# A nanobody against a Bacteroides fragilis BF3164 family lipoprotein

Target, the lipoprotein or possibly one domain of it: MNRVYAYSDSIFYGSGTFESGLIAKCNQKEILNQYLPFPHTEQAVNRDVNYLLFQGDLIMKPDKKRFAYLAYECDLLSIQKVVNDTCLESVVHLNTYTPVFENQSINEVSSVDVSADSPKGFLRGVATEKYIYALYSGQIGKNKPIANEVYVFDWEGRAVKKVILDRWGVCISVDSNDERLCLMTKETDGGEERYHYYCYQLN

Starting nanobody (VHH): EVQLQASGGGLVQAGGSLRLSCAASRSIFGHFRTGWYRQAPGKQRELVASIDVSDDKNYPDSVKGRFAISRDNAENTVYLQMNSLKPEDTAVYYCNTQFLRGAQFWGQGTQVTVSS

Predicted structure:
Amino acid sequence: MNRVYAYSDSIFYGSGTFESGLIAKCNQKEILNQYLPFPHTEQAVNRDVNYLLFQGDLIMKPDKKRFAYLAYECDLLSIQKVVNDTCLESVVHLNTYTPVFENQSINEVSSVDVSADSPKGFLRGVATEKYIYALYSGQIGKNKPIANEVYVFDWEGRAVKKVILDRWGVCISVDSNDERLCLMTKETDGGEERYHYYCYQLN
Amino acid sequence: EVQLQASGGGLVQAGGSLRLSCAASRSIFGHFRTGWYRQAPGKQRELVASIDVSDDKNYPDSVKGRFAISRDNAENTVYLQMNSLKPEDTAVYYCNTQFLRGAQFWGQGTQVTVSS
Repeated sequence: MNRVYAYSDSIFYGSGTFESGLIAKCNQKEILNQYLPFPHTEQAVNRDVNYLLFQGDLIMKPDKKRFAYLAYECDLLSIQKVVNDTCLESVVHLNTYTPVFENQSINEVSSVDVSADSPKGFLRGVATEKYIYALYSGQIGKNKPIANEVYVFDWEGRAVKKVILDRWGVCISVDSNDERLCLMTKETDGGEERYHYYCYQLN
Repeated sequence: EVQLQASGGGLVQAGGSLRLSCAASRSIFGHFRTGWYRQAPGKQRELVASIDVSDDKNYPDSVKGRFAISRDNAENTVYLQMNSLKPEDTAVYYCNTQFLRGAQFWGQGTQVTVSS
């Protein structure tokens, strides 16, 4: 499980490699349910390849009543609401393409080579009570994943704003009041990585 | 899958008006940008109006002030109001929609003919 949120003392939600969905509800011992089924692909793929193609950022609303899922390798955006205290029900499901890939299996170890010609999806999402802020790439090529576009969605999945930043970065943060957004940039010089933060007023 | 249907074309005299409609098979216009394009015989398809998810609208100079795009999310429809039509506006009109920079979806065209 790559991203895990404690919903209660005993219930957790997470993203990871699961049999039938991109989101799992679990307790400390086992998976209880799975949500957000894998998008359809033209070639049949196993669980591990499905995860590699559709892995993404799972974001819990601060009130814990909703989750957003933003895929890294395509434009899959899903919003789930918590119903009956602990189940997830889909509010929004948007996905207009799937990654271009070559499926590989070597000694029963599955892998996938996502094509450099496949557009990158989202890099990072953060949320407040009002909004989901999504750092979006959409770029094609083998360059490192960076982006300068932040789409702002409400919790019904409506895009309410697009922010074009003057720098390209790898991660974002937003304060709880929706007033300030910060972008983390990464530069590599001679094999050393340097990170910088640039903050913007959202009004 | 998104399916779009453009309608509302027809024959109109110069100076007249038409309203085109682009209806979607599912509720998408609150999430997708939408554009109207036109293509006259022997010419390239050109944008004549766009509306993004934030209701920002854009028009080329050739139609600015005469055409107006609008969106009705409850009816799942985008409209193009075309006023003060000229014979040069004669073309097949298409709508298209796109989520972020993902796949574009195109409707079938509707013919607009403006007689002098």

The site spans target strands bearing L94, Y136, Y151 and F153, along with nearby loops. From the nanobody's CDR3, F99 lies against target D75, L77, L94, T96 and F153, L100 meets target F122, Y136 and Y151, and R101 forms a salt bridge with target E149. CDR1 rests beside target L94, and CDR2 touches target A159.

Numbering is sequential along each chain, with no antibody scheme applied, and all substitutions are in the nanobody. The structures and the direction of every binding change are computational predictions, untested by experiment.

## The three CDRs at the site

Candidate 1 combines F32G and S54Y, and predicted binding is greatly reduced. Glycine removes a CDR1 ring that lies on target L94 and T96, while tyrosine adds bulk where CDR2 only grazes target V160, K161 and K162. No reliable pose emerges, and either change could be responsible.

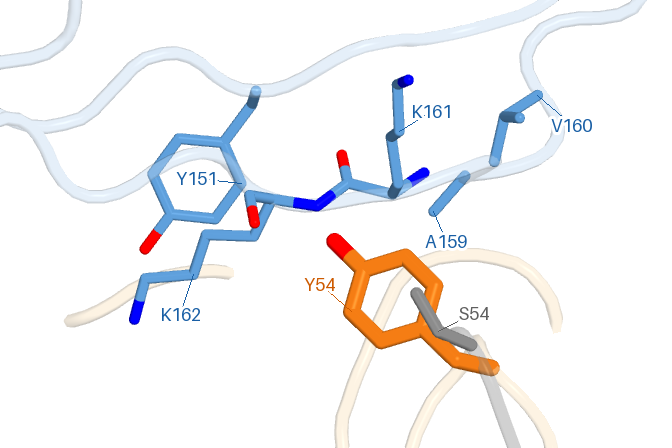
S54Y near target Y151, A159, V160, K161 and K162, with the old side chain gray, the new one orange and the target's residues blue. Here and below, any dashes link polar atoms that lie close in one sampled model; the description keeps to bonds found in a majority of the models.

Candidate 2, with R26S, L100Y and F105L, is predicted to bind far more weakly. The original R26 hydrogen-bonds to the backbone of target H93, L100 sits among target aromatic rings, and F105 covers target T96. With all three altered and the pose uncertain, the cause cannot be assigned.

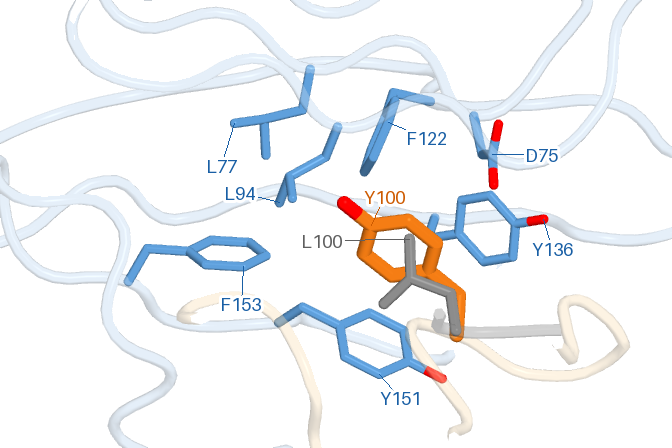
L100Y among target F122, Y136, Y151 and F153.

F32V, F99M and L100I make up candidate 3, which is far inferior by the score. All three positions stay hydrophobic, yet the complex cannot be modelled with confidence. Ring area or side-chain shape may matter around target L94, F153 and Y136.

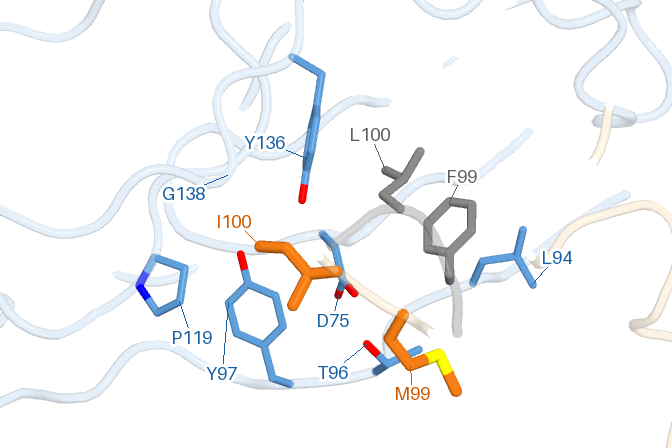
F99M and L100I near target D75, L94, T96 and Y136, with the variant laid onto the earlier design's pose.

In candidate 4, G30S, V53I and L100Y are together predicted to be strongly deleterious. Originally, G30 skims target R158 and A159, and V53 rests on A159. Again there is no dependable pose. L100Y recurs from candidate 2, which raises suspicion without isolating it.

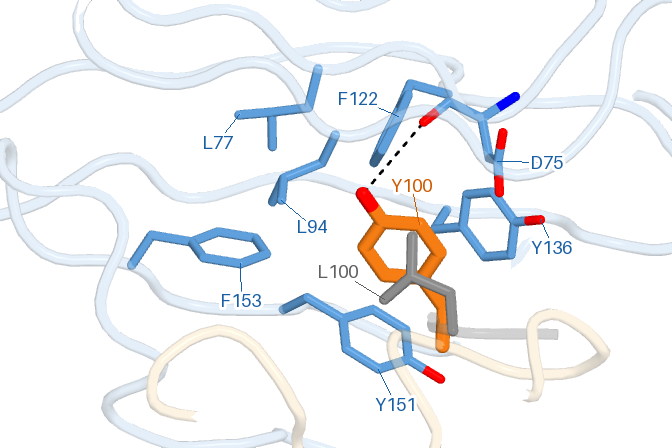
L100Y beside target D75, F122, Y136, Y151 and F153.

Candidate 5 tests V53I alone, and predicted binding is essentially unchanged. Isoleucine keeps the contact with target A159 and reaches target Y151, so an extra methylene appears tolerated. This points toward the other substitutions in candidate 4. The starting sequence remains the best design so far.

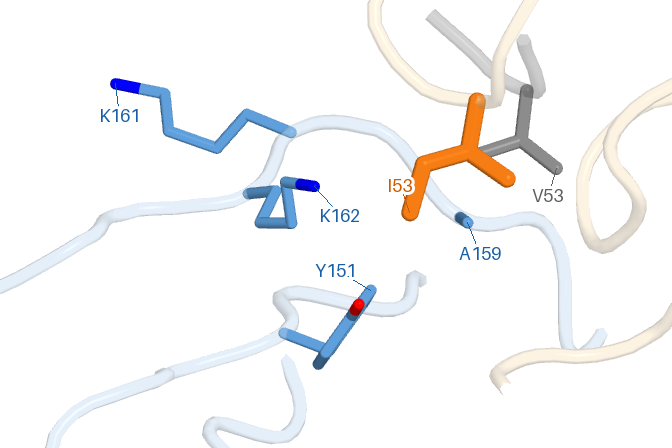
V53I next to target Y151, A159, K161 and K162.

## The surface around target L94 and D75

Candidate 6 carries R26T, G30Y and A103S, and predicted binding is stronger. T26 gives up the hydrogen bond to target H93, but Y30 lays a ring on target L94 and G157, where glycine has no side chain to offer. S103 hydrogen-bonds to target D75 and T96, whereas alanine bonds only to T96, through its backbone. Both the ring and the serine hydroxyl plausibly help, though neither is isolated. All three substitutions are carried forward.

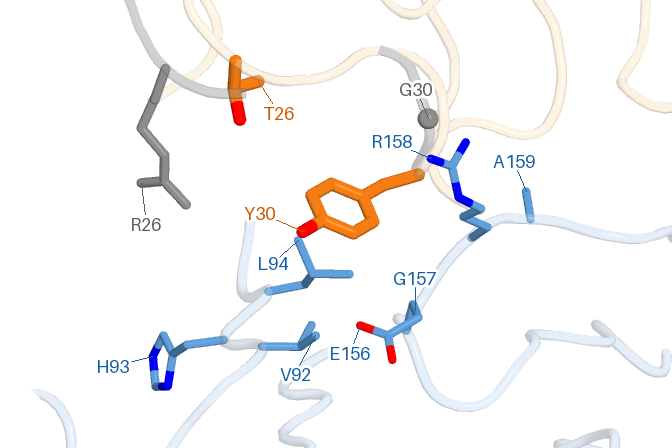
G30Y and R26T near target V92, H93, L94, E156 and G157.

Candidate 7 adds F99W, which is predicted to be beneficial. In the design it comes from, F99 touches target D75, L94, T96 and F153. Tryptophan retains these and extends to target L77, while the nanobody's Y30 gains target V92. The larger indole probably fills this mostly hydrophobic patch more completely. This becomes the best design so far.

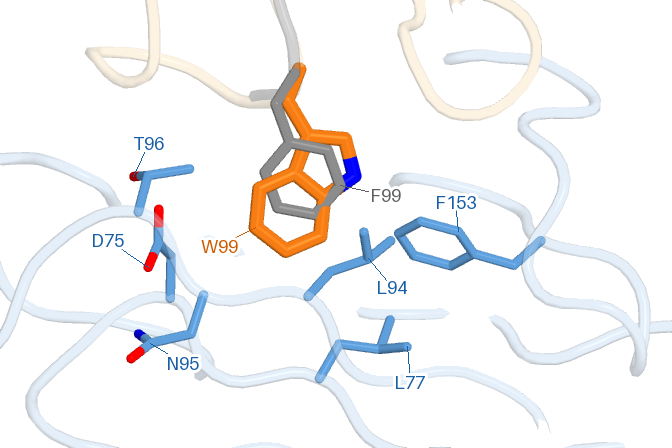
F99W against target D75, L77, L94, T96 and F153.

## The face around target Y151

With F32L, candidate 8 is predicted to bind much more weakly. In the best design so far, F32 has moved from its starting location and lies across target Y151, V152, F153, A159 and K161. Leucine makes no lasting contact, and the pose shifts. The nanobody's F29 loses target R158 and its backbone hydrogen bond with A159, and Y30 leaves target V92. New contacts from nanobody I28, W99 and R101 do not compensate. The flat ring seems to anchor the whole CDR1 loop.

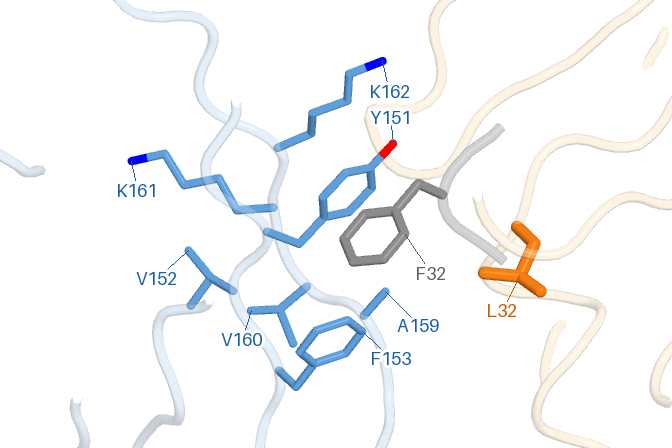
F32L beside target Y151, V152, F153, A159 and K161.

V53L, candidate 9, is far inferior by the score. Valine touches target A159 and V160, whereas leucine touches Y151 and A159, and nanobody Y30 loses target V92 and G157. Isoleucine makes the same contacts as leucine without penalty in candidate 5, so those contacts do not explain the result. The beta-branched shape shared by valine and isoleucine may matter, although the two candidates have different backgrounds.

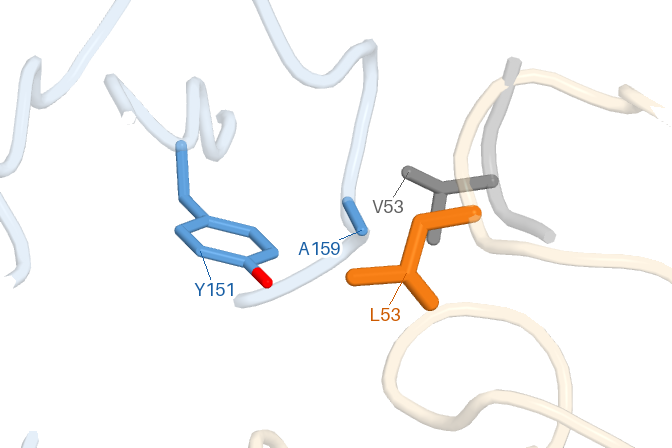
V53L near target Y151 and A159, with the old binder laid onto the new pose.

Candidate 10 isolates L100Y, and predicted binding is sharply reduced. Tyrosine keeps leucine's contacts with target F122, Y136 and Y151 and adds D75 and F153, while nanobody R101 picks up target W168. However, nanobody W99 loses target D75 and L77, and S103 loses its hydrogen bond to D75. The longer side chain appears to intrude on its neighbours' space, which may also contribute to the results of candidates 2 and 4.

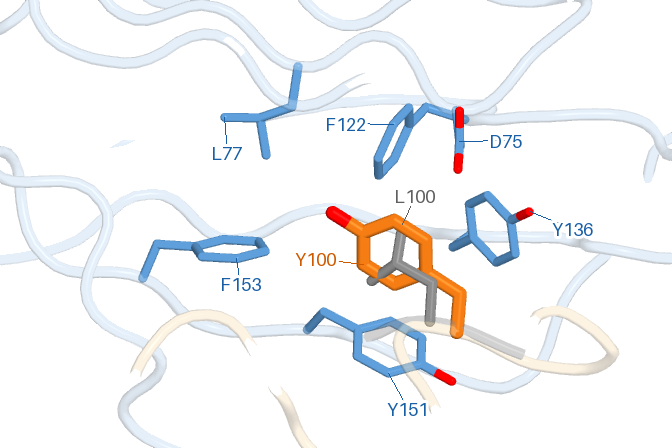
L100Y among target D75, L77, F122, Y136, Y151 and F153.

## The CDR3 tip and the CDR1 edge

Candidate 11 pairs K57L with G102A and is superior by the score. Position 57 stays clear of the target as either residue. G102 also lacks a steady contact, but alanine sets its methyl against target Y97, P119 and G138. Filling that space, and perhaps stiffening the loop, is the likelier explanation, although K57L is not tested separately. Both substitutions enter the best design so far.

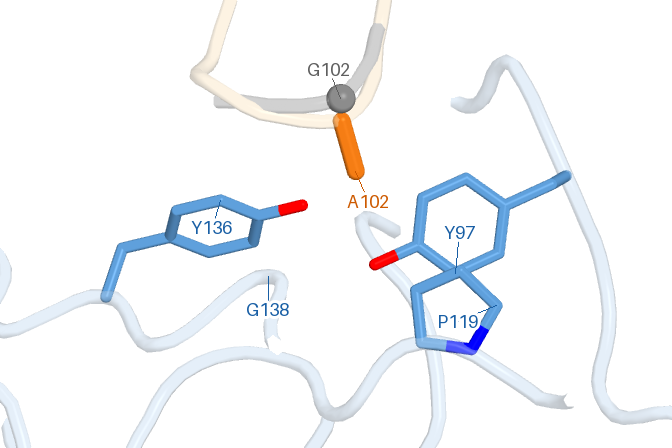
G102A near target Y97, P119, Y136 and G138.

For F32S, candidate 12, predicted binding is weaker. The small polar serine abandons the surface around target Y151 and F153. As with leucine, nanobody F29 detaches from target R158 and A159, and Y30 from V92. Nanobody V2 gains a backbone hydrogen bond and packing with target T96, and Y30 bonds to target E156, which may soften the loss.

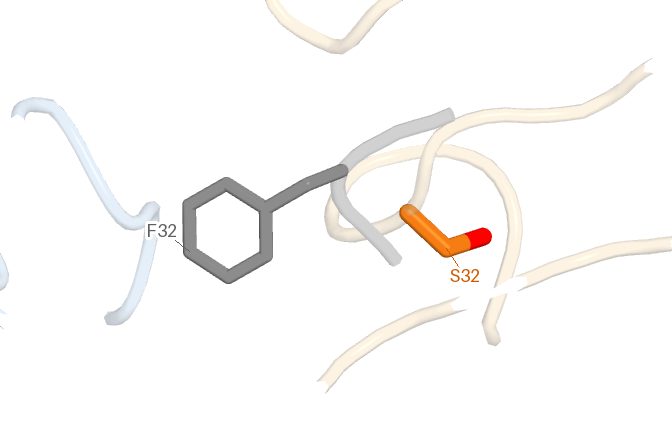
F32S, with the old binder laid onto the new pose and no target residue close enough to be drawn.

Candidate 13 brings T26R, F29S and R101K, a combination predicted to be neutral. Neither residue at 26 engages the target. S29 keeps the contact with target R158 and the backbone bond with A159, suggesting that the F29 ring is dispensable. K101 trades packing on target Y136 for G138 and E149, while preserving the E149 salt bridge and the hydrogen bonds to target S137 and Y151. Nanobody Y30 also reaches target R158. None of these substitutions is kept.

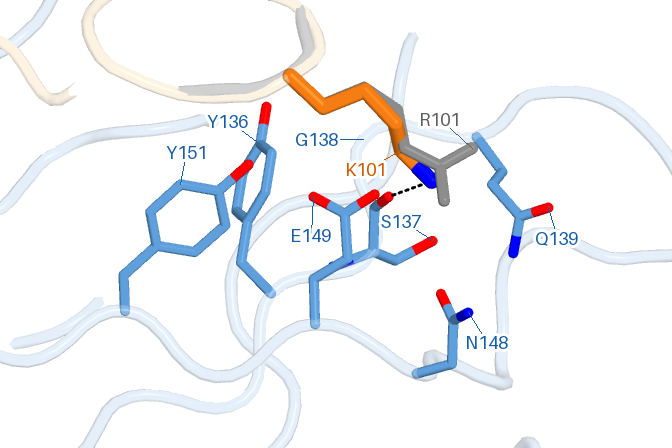
R101K near target Y136, S137, G138, E149 and Y151.

Y30F, L100R and R101Y in candidate 14 are predicted to be severely deleterious. They remove a hydroxyl from the ring lying on target V92 and L94, put a charge in leucine's place among the target's aromatics, and eliminate the cation that pairs with target E149. Any of these could hurt, and no trustworthy pose is available to distinguish them.

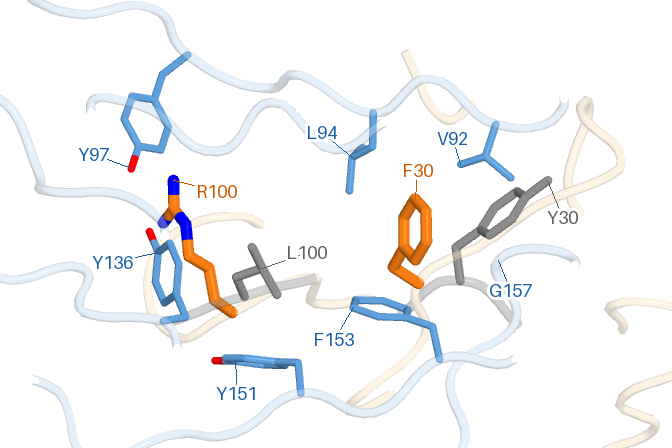
Y30F and L100R near target V92, L94, Y136, Y151, F153 and G157.

Candidate 15 combines Q98E with R101K and leaves predicted binding about the same. Q98 has no stable contact, whereas glutamate forms a salt bridge with target K162. K101 again holds target E149, S137 and Y151 but lets go of Y136. The new ion pair may be offset by the cost of shedding water, or by the lost packing. Neither substitution is carried forward.

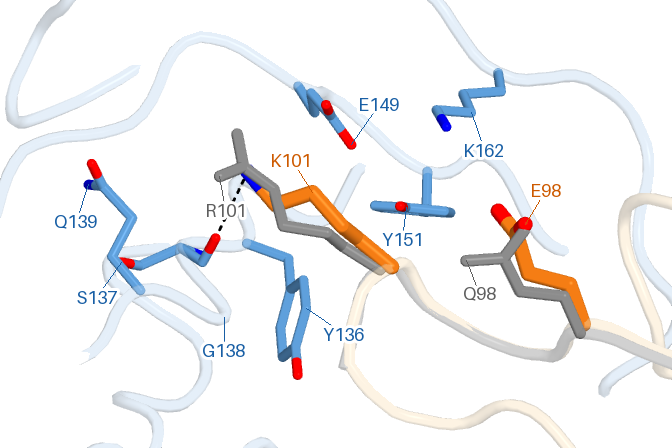
R101K and Q98E near target Y136, S137, E149, Y151 and K162.

## The aromatic contacts near target L94

With H31F, W99Y and A102V, candidate 16 is predicted to bind more weakly. Position 31 only brushes target A159 either way, and V102 meets the same target residues as alanine. Y99 gains a hydrogen bond to the backbone of target D75 but loses L77 and T96. Elsewhere, nanobody F32 gains target K162, L100 gains D75, and R101 loses Y136. The smaller ring at 99 is a plausible cause, consistent with candidate 7, but is not isolated here.

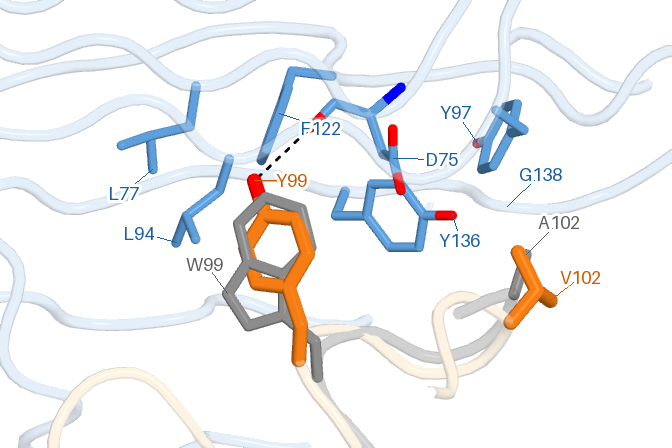
W99Y and A102V near target D75, L77, L94, Y97 and G138.

Candidate 17 makes Y30F alone, and predicted binding is much weaker. Tyrosine lies on target V92, L94 and G157, but phenylalanine holds no steady contact. Nanobody R101 also loses target Y136, and S103 its hydrogen bond to target T96. The Y30 hydroxyl has no persistent bond to the target in the best design so far, so the contacts leave the size of this effect unexplained.

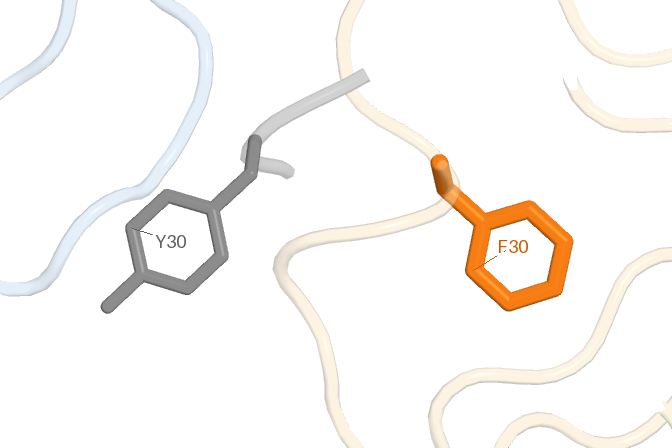
Y30F, with the old binder laid onto the new pose and no target residue near enough to be drawn.

Candidate 18, F29Y with F32G, is far inferior by the score. Y29 no longer holds target R158 and A159, G32 vacates the surface around target Y151 and F153, and nanobody Y30 releases target V92, L94 and G157. This loosening of CDR1 resembles the other replacements of F32, though F29Y may contribute.

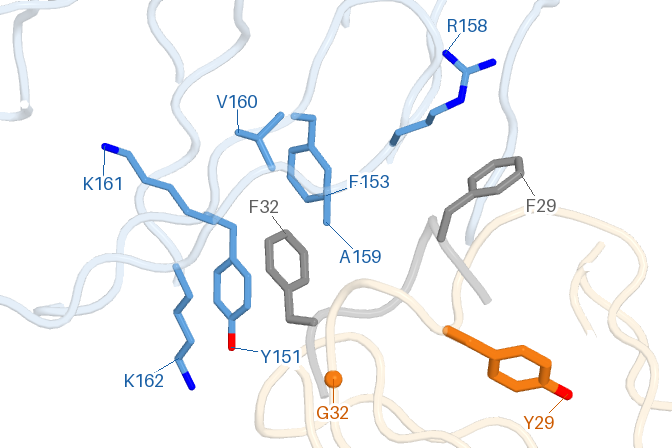
F32G and F29Y near target Y151, F153, R158, A159 and K161.

## What the target asks of a binder

The overall best is candidate 11, carrying R26T, G30Y, K57L, F99W, G102A and A103S. Its interface is modelled with confidence, and it is predicted to bind far more tightly than the starting nanobody.

Its sequence: EVQLQASGGGLVQAGGSLRLSCAASTSIFYHFRTGWYRQAPGKQRELVASIDVSDDLNYPDSVKGRFAISRDNAENTVYLQMNSLKPEDTAVYYCNTQWLRASQFWGQGTQVTVSS

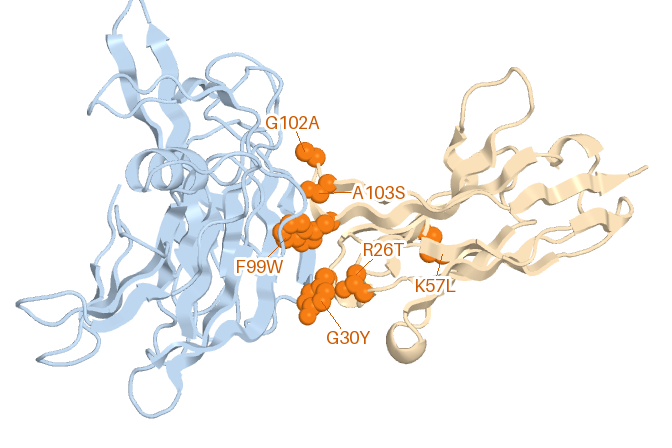
The whole final complex, with the target pale blue, the binder pale orange and the side chains that differ from the start shown as orange spheres.

The predictions favor a hydrophobic centre built from specific shapes. The nanobody's position 99 prefers tryptophan over target L77, L94 and F153, and position 100 suits leucine against target F122, Y136 and Y151. CDR1 does best with phenylalanine at 32, across target Y151 and F153, and tyrosine at 30, on target V92 and L94.

Around that centre, the models favor a cation at 101, arginine or lysine, facing target E149. Alanine at 102 fits beside target Y97 and P119, and serine at 103 bonds to target D75 and T96, though both come from combined substitutions. Position 53 accepts valine, or isoleucine in the starting background, and position 29 appears to contribute mainly its backbone bond to target A159.

The predictions argue against removing the ring at 32, phenylalanine at 30, leucine at 53 and tyrosine at 100. An added contact offers little predicted benefit when neighbouring residues lose theirs.